# Nanobody substitutions against an HU family DNA-binding protein

The target is an HU family DNA-binding protein from Candidatus Trichorickettsia mobilis.

Target sequence: MNTTNQNSITITKEKITSMLKSKVGFSGMVCEEIVNQIFNQMQVILKSEQKLVLQKFGSFSINNKKARPGQNLQTKTQIIIEPRSVISFSPAKYLKNIINDHHELK

Starting nanobody, numbered sequentially along the chain: DVQLVESGGGLVQPGGSLRLSCAASESISNILIMAWYRQGPGEQRELVAVIIGERRTFYADSVKGRFTISRDNAKNMVYLLMSNLRPEDTAVYYCNRLLAEPWGQGTQVTVSS

Backbone model:
């Protein structure tokens, strides 16, 4: 969008919950819990398997970074950059095609 | 695509129990969400029960406490244990992945009152 950002819409789990409710007819509270559990299970799988593949959407991967020497940019002193895990996402070809050809997928 | 065949329906008296089975043609161990739906006479199909993973279950308010969904990934089976059945539970019951098509033939449950 442009610099004002007034037309931007943030999609939250609440919006996904509302869309689910319209399709399945469970109460909003139950649909909210279903959506929460889906995301919770995605987190559990990603942590345990180090990879989560969602066909037609993409894959999430965890890259484990080891501790390494570094430097404090303000002080120029040696520090240790602590080990950390970094999550990356690789979009599926199907998703990329939908984004680029969305006007033809009515 | 996984084919799903429902069975175990029948005629039962109010207060009775039935166990529905859903046999999958392929492994379901990689399918995160399995569900049971039902469609009563002249009604829209409605979601009745959901299982996420192996143990997280959710139910429509009308069946909570009376129905139990479960799955056996080793046997490629999904189950719906229905107890304390009521006439309003009369419907064709379908299993499927959440929000998926196509639908199987379903299994008829009739609770006589």

None of these binders has been made or tested; all structures and binding effects are computed predictions.

## Val50 to Tyr

The binder's Val50, in CDR2, rests against Phe26 in a target loop. After substitution with Tyr, predicted affinity is lower than for the parent, meaning the best design so far, here the starting one. No reliable pose emerges, but the phenol ring may be too bulky for this spot. Val50 stays.

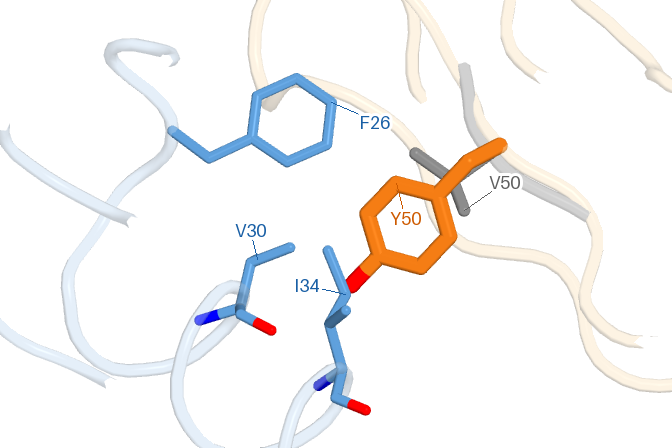
Val50 to Tyr is overlaid on the parent's pose near target Phe26, Val30 and Ile34, with the old side chain gray, the new one orange and target residues blue. Here and below, any dashes link polar atoms that lie close in one sampled model; a bond that most other predictions lack is treated as absent in the text.

## Tyr59 to Phe

Tyr59, in CDR2, only grazes target Phe26. Removing its hydroxyl moves predicted binding in neither direction. Phe makes the same marginal contact, suggesting that the hydroxyl contributes little. The parent stands.

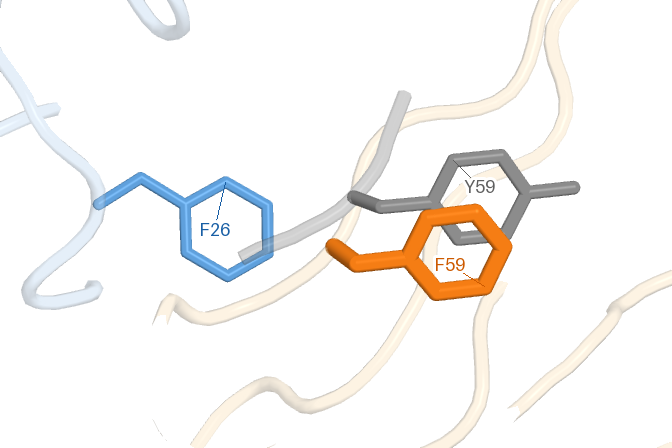
Tyr59 to Phe is shown beside target Phe26.

## Ile52 to Arg and Leu99 to Val

Ile52, in CDR2, lies against Ile34 and Gln37 on a target helix, while Leu99, in CDR3, meets target Lys23. The modelled complex is likely looser than the parent's. Its pose is uncertain: Arg may bring charge onto a nonpolar patch, or Val may be too short. Neither is kept.

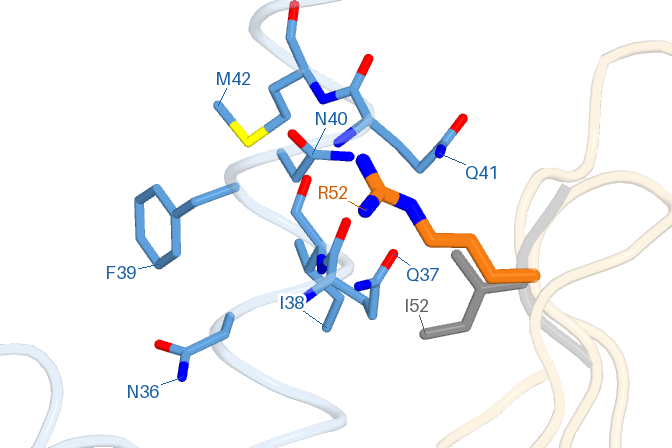
Ile52 to Arg is overlaid on the parent's pose near target Gln37, Ile38 and Gln41.

## Tyr59 to Trp and Leu98 to Phe

Tyr59 skims target Phe26, and Leu98, in CDR3, has no steady partner. Modelled with the target, this design seems about as strong a binder as the parent. It lacks a dependable pose, however, so the larger rings cannot be assumed to fit. The parent is unchanged.

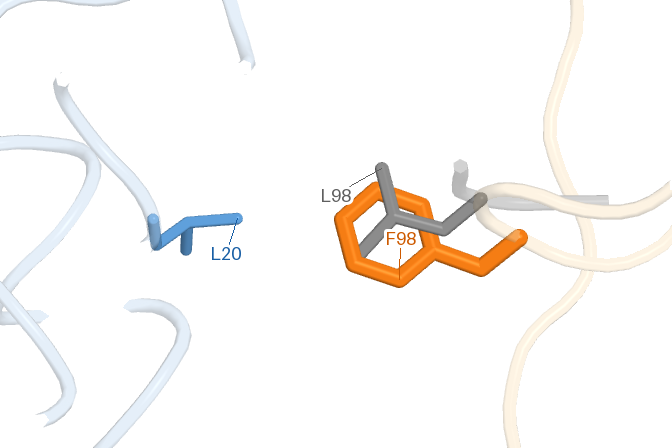
Leu98 to Phe is shown beside target Leu20.

## Ile33 to Val and Arg56 to Lys

The binder's Ile33, in CDR1, touches target Ile38, and Arg56, in CDR2, touches target Gln37. After both substitutions, predicted affinity is higher, and this design becomes the parent.

Val33 retains Ile38, while Lys56 meets both Gln37 and Gln41. Elsewhere, binder Asn30 gains target Val53, Leu32 gains Met42 and Ile52 gains Ile38, although Phe58 loses Val30. Slimmer side chains may let the loops settle against the helix, but neither substitution can be credited alone.

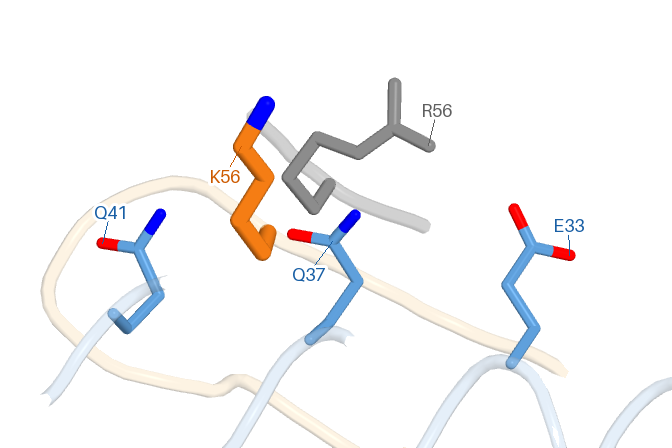
Arg56 to Lys is shown with target Glu33, Gln37 and Gln41.

## Ile52 to Tyr and Lys56 to Ser

Binder Ile52 now spans target Ile34, Gln37, Ile38 and Gln41, and Lys56 shares the two glutamines. Predicted binding turns sharply downward, with no trustworthy pose. Tyr could crowd the helix, and Ser probably lacks the reach of Lys. Both are discarded.

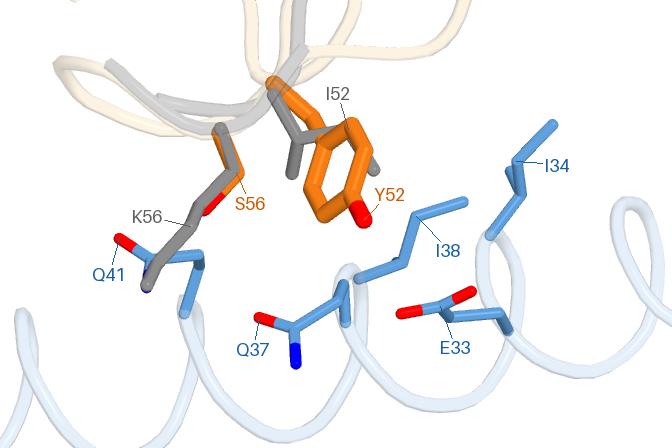
Ile52 to Tyr and Lys56 to Ser are overlaid on the parent's pose near target Ile34, Gln37, Ile38 and Gln41.

## Phe58 to Asn

Phe58, in CDR2, covers target Glu33, Ile34 and Gln37. With Asn, the complex is predicted to be much looser, and its geometry is unresolved. A small polar amide probably cannot replace a broad ring lying over Ile34 and the aliphatic parts of its neighbors. Phe58 stays.

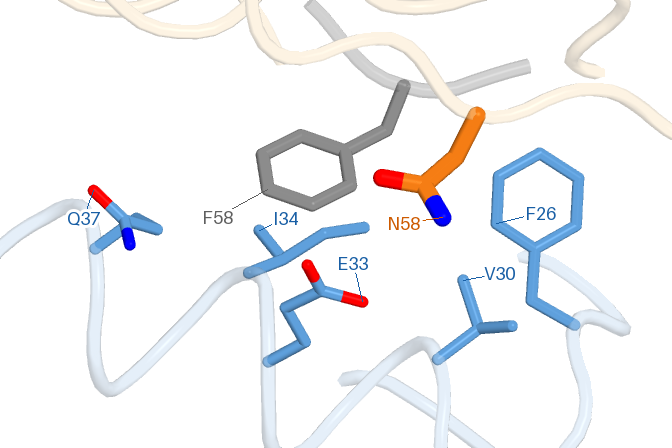
Phe58 to Asn is shown with target Glu33, Ile34 and Gln37.

## Phe58 to Met and Leu98 to Met

Phe58 sits on target Glu33, Ile34 and Gln37, and in this parent Leu98 contacts target Leu20. The double methionine design appears a weaker binder in the model. Both new residues keep those partners, but binder Ile52 loses Ile34. Flexible chains may supply nonpolar surface without holding the same shape. Neither is retained.

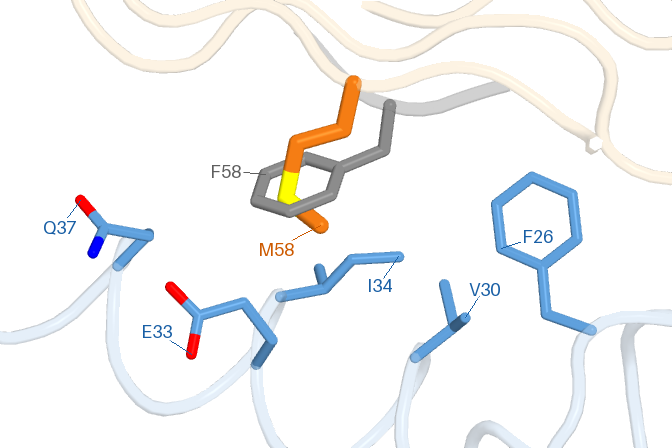
Phe58 to Met is shown with target Glu33, Ile34 and Gln37.

## Phe58 to Asn and Leu99 to Gln

Phe58 has the same three helical partners, while Leu99 lies against target Leu20 and Lys23. After these two polar substitutions, computed affinity is far lower and no pose is convincing. Asn58 alone already brings a large predicted loss, so this says little about Gln99. The parent stands.

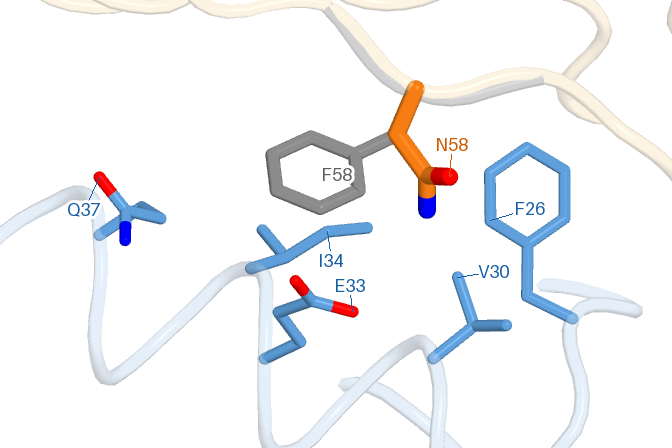
Phe58 to Asn is overlaid on the parent's pose near target Glu33, Ile34 and Gln37.

## Leu32 to Ile

Leu32, in CDR1, contacts target Met42. With Ile, predicted binding moves upward, making this design the parent.

Ile32 reaches target Ile38, Gln41, Met42 and Ile45. Binder Phe58 regains Val30, while Asn30 loses Val53 and Lys56 loses Gln41. Leu and Ile are equal in size and similarly nonpolar, so shape is the likely cause: branching nearer the backbone seems to suit this helical face.

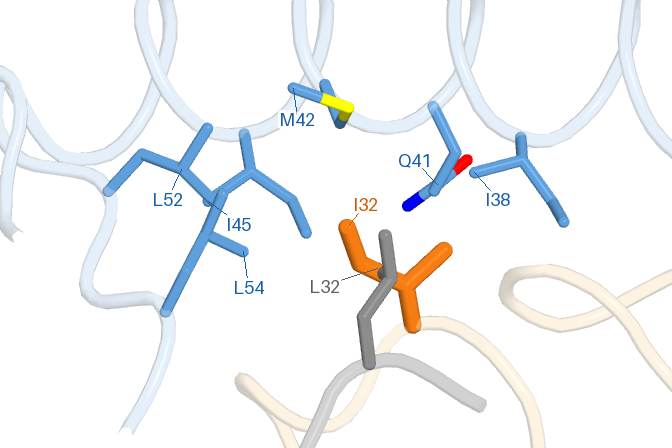
Leu32 to Ile is shown with target Ile38, Gln41, Met42 and Ile45.

## Val33 to Thr and Val50 to Leu

Binder Val33 rests on target Ile38, and Val50 now only brushes target Phe26. The modelled complex is likely tighter than the parent's, and both substitutions carry forward.

Thr33, shaped like Val but bearing a hydroxyl, keeps Ile38. Leu50 reaches target Ile34, while Ile32 loses Ile45. The extra carbon at position 50 plausibly improves nonpolar packing, though its effect cannot be separated from that of Thr33.

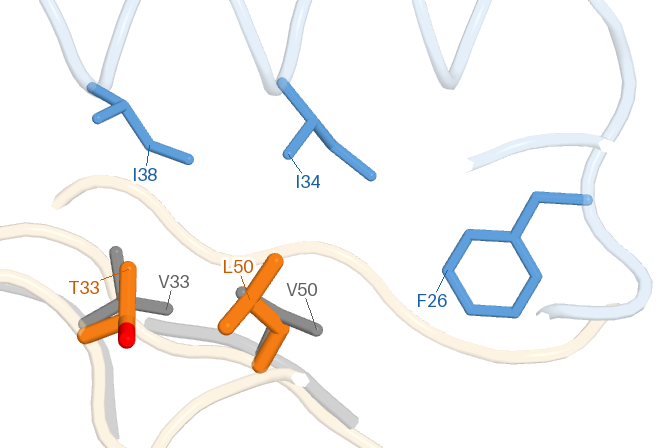
Val33 to Thr and Val50 to Leu are shown with target Phe26, Ile34 and Ile38.

## Ile52 to Leu and Tyr59 to Phe

Binder Ile52 contacts target Ile34, Gln37, Ile38 and Gln41; Tyr59 remains at the fringe near Phe26. In the model, this design looks a much weaker binder and is dropped.

Leu52 misses Gln41, and binder Ile32 trades Ile38 for Ile45. Phe59 still grazes Phe26 and made no predicted difference in an earlier parent, so the moved branch at position 52 is the likelier cause.

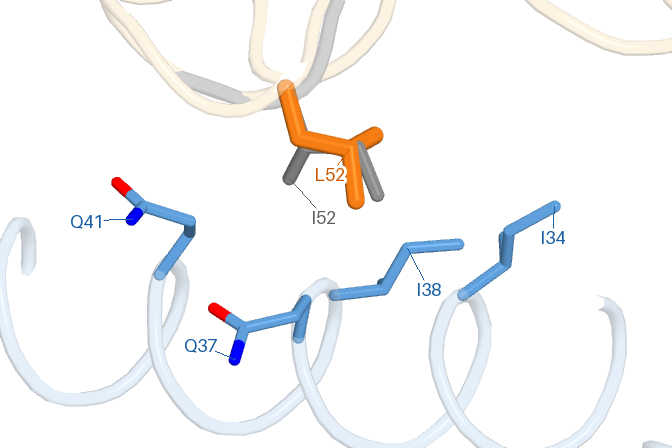
Ile52 to Leu is shown with target Ile34, Gln37, Ile38 and Gln41.

## Ile52 to Met

Binder Ile52 bridges those same four helical residues. After substitution with Met alone, predicted affinity is far lower. Met keeps target Ile34, Gln37 and Ile38 but not Gln41, and binder Ile32 and Thr33 both lose Ile38. Hydrophobicity seems insufficient here: the compact shape of Ile may also help seat CDR1. Ile52 stays.

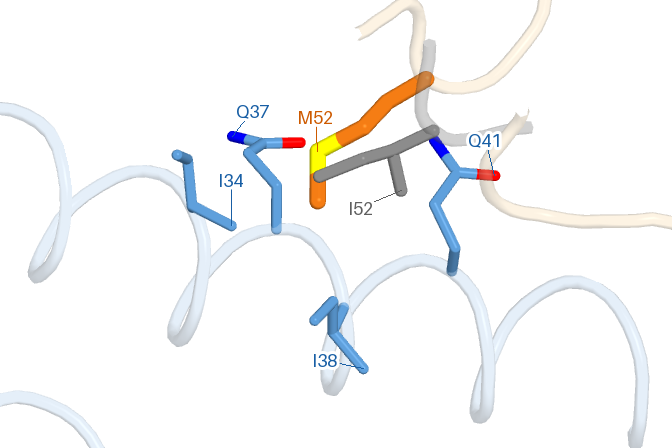
Ile52 to Met is shown with target Ile34, Gln37, Ile38 and Gln41.

## Ile32 to Tyr and Tyr59 to Ala

Ile32 now rests on target Ile38 and Gln41, while Tyr59 skims Phe26. The predicted direction of binding is steeply downward, so the parent stands.

Tyr32 instead meets target Ile45 and the strand residues Leu52 and Leu54, which may not compensate for leaving Ile38 and Gln41. Ala59 remains marginal, although removing that ring could affect the nanobody itself.

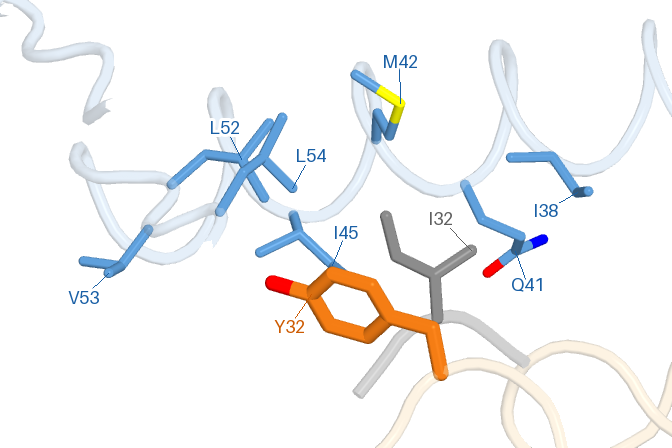
Ile32 to Tyr is shown with target Ile38, Gln41, Ile45, Leu52 and Leu54.

## Asn30 to Ser and Phe58 to His

Binder Asn30, in CDR1, lightly touches target Ile45 and Glu49, and Phe58 covers Glu33, Ile34 and Gln37. The complex is expected to be much looser, and neither substitution is kept.

Ser30 brushes only Ile45. His58 keeps all three partners and adds a hydrogen bond to Gln37. That bond may not repay burying a smaller, more polar ring, though Ser30 could share the cost.

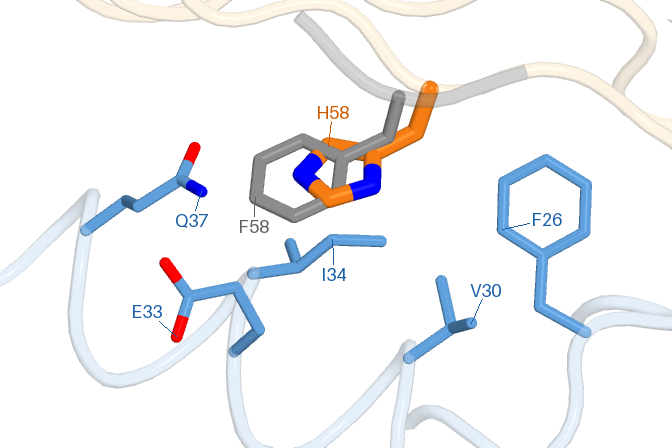
Phe58 to His is shown with target Glu33, Ile34 and Gln37.

## Ile32 to Pro and Phe58 to Leu

Ile32 and Phe58 together contact the target helix from Glu33 to Gln41. This design is seemingly a far weaker binder when modelled, and it has no reliable pose. Pro may distort CDR1, while Leu lacks the flat face of Phe. The parent is retained.

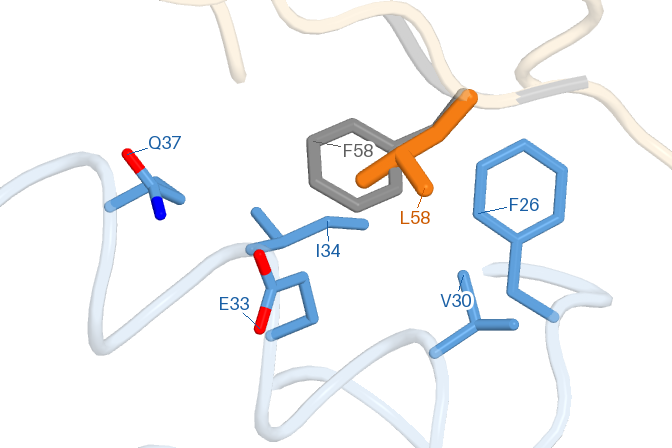
Phe58 to Leu is shown with target Glu33, Ile34 and Gln37.

## Ile32 to Leu and Thr33 to Val

Binder Ile32 and Thr33 both touch target Ile38, with Ile32 also meeting Gln41. After restoring these two earlier residues, predicted affinity is far lower, so the parent stands.

Leu32 contacts target Ile38, Gln41, Met42 and Ile45, and Val33 keeps Ile38, so local contacts do not explain the drop. In CDR3, however, Leu98 and Leu99 both lose target Leu20, perhaps because the whole nanobody sits differently.

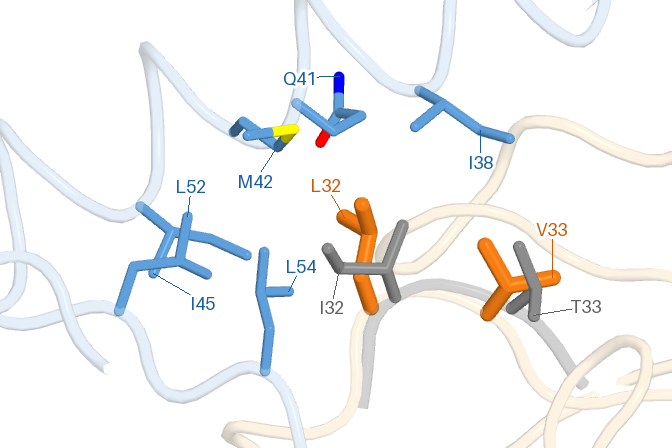
Ile32 to Leu and Thr33 to Val are shown with target Ile38, Gln41, Met42 and Ile45.

## Leu50 to Lys and Leu99 to Ile

Leu50 lies against target Ile34, and Leu99 against Leu20 and Lys23. Predicted binding moves strongly downward, and the pose is uncertain. Lys may bury a charge beside Ile34, and Ile may fit CDR3 less well. Neither is adopted.

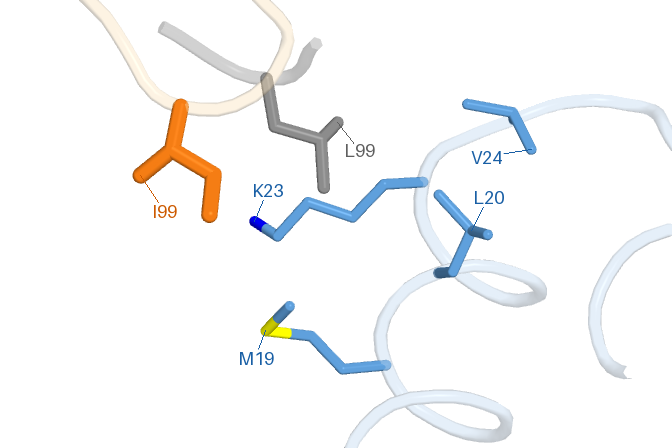
Leu99 to Ile is overlaid on the parent's pose near target Leu20 and Lys23.

## The resulting design

The best design carries Leu32 to Ile, Ile33 to Thr, Val50 to Leu and Arg56 to Lys. It is predicted to bind far better than the starting nanobody, with moderate confidence in the interface.

Final sequence: DVQLVESGGGLVQPGGSLRLSCAASESISNIITMAWYRQGPGEQRELVALIIGERKTFYADSVKGRFTISRDNAKNMVYLLMSNLRPEDTAVYYCNRLLAEPWGQGTQVTVSS

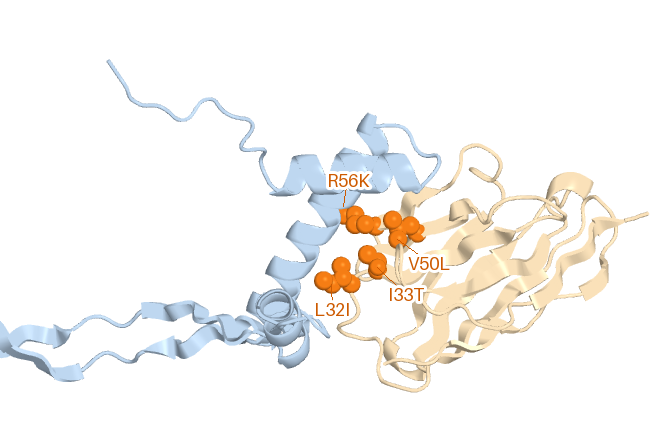
The final complex has the target in pale blue, the binder in pale orange and side chains that differ from the start as orange spheres.

## What the predictions favor

The predictions favor closely fitted, mostly nonpolar side chains along the target helix from Glu33 to Gln41. The clearest preferences, each supported by a single substitution, are binder Ile52 across Ile34, Gln37, Ile38 and Gln41, the Phe58 ring over Glu33, Ile34 and Gln37, and Ile32 against Ile38 and Gln41. Small, branched Thr33 on Ile38, aliphatic Leu50 on Ile34 and long Lys56 on Gln37 are favored only as members of pairs.

Binder Leu98 and Leu99 cover target Leu20, with Leu99 also on Lys23. Framework Leu47 meets Val24 and Phe26, and Ala60 meets Phe26, though neither was varied. Position 59 appears peripheral.

The predictions argue against bulky rings or charges at positions 50 and 52, polar replacements at 58, and Tyr or Pro at 32, although most of these were tried alongside another substitution. Even conservative nonpolar swaps at 32, 52 and 58 deserve caution, because this surface seems to select for shape as well as hydrophobicity.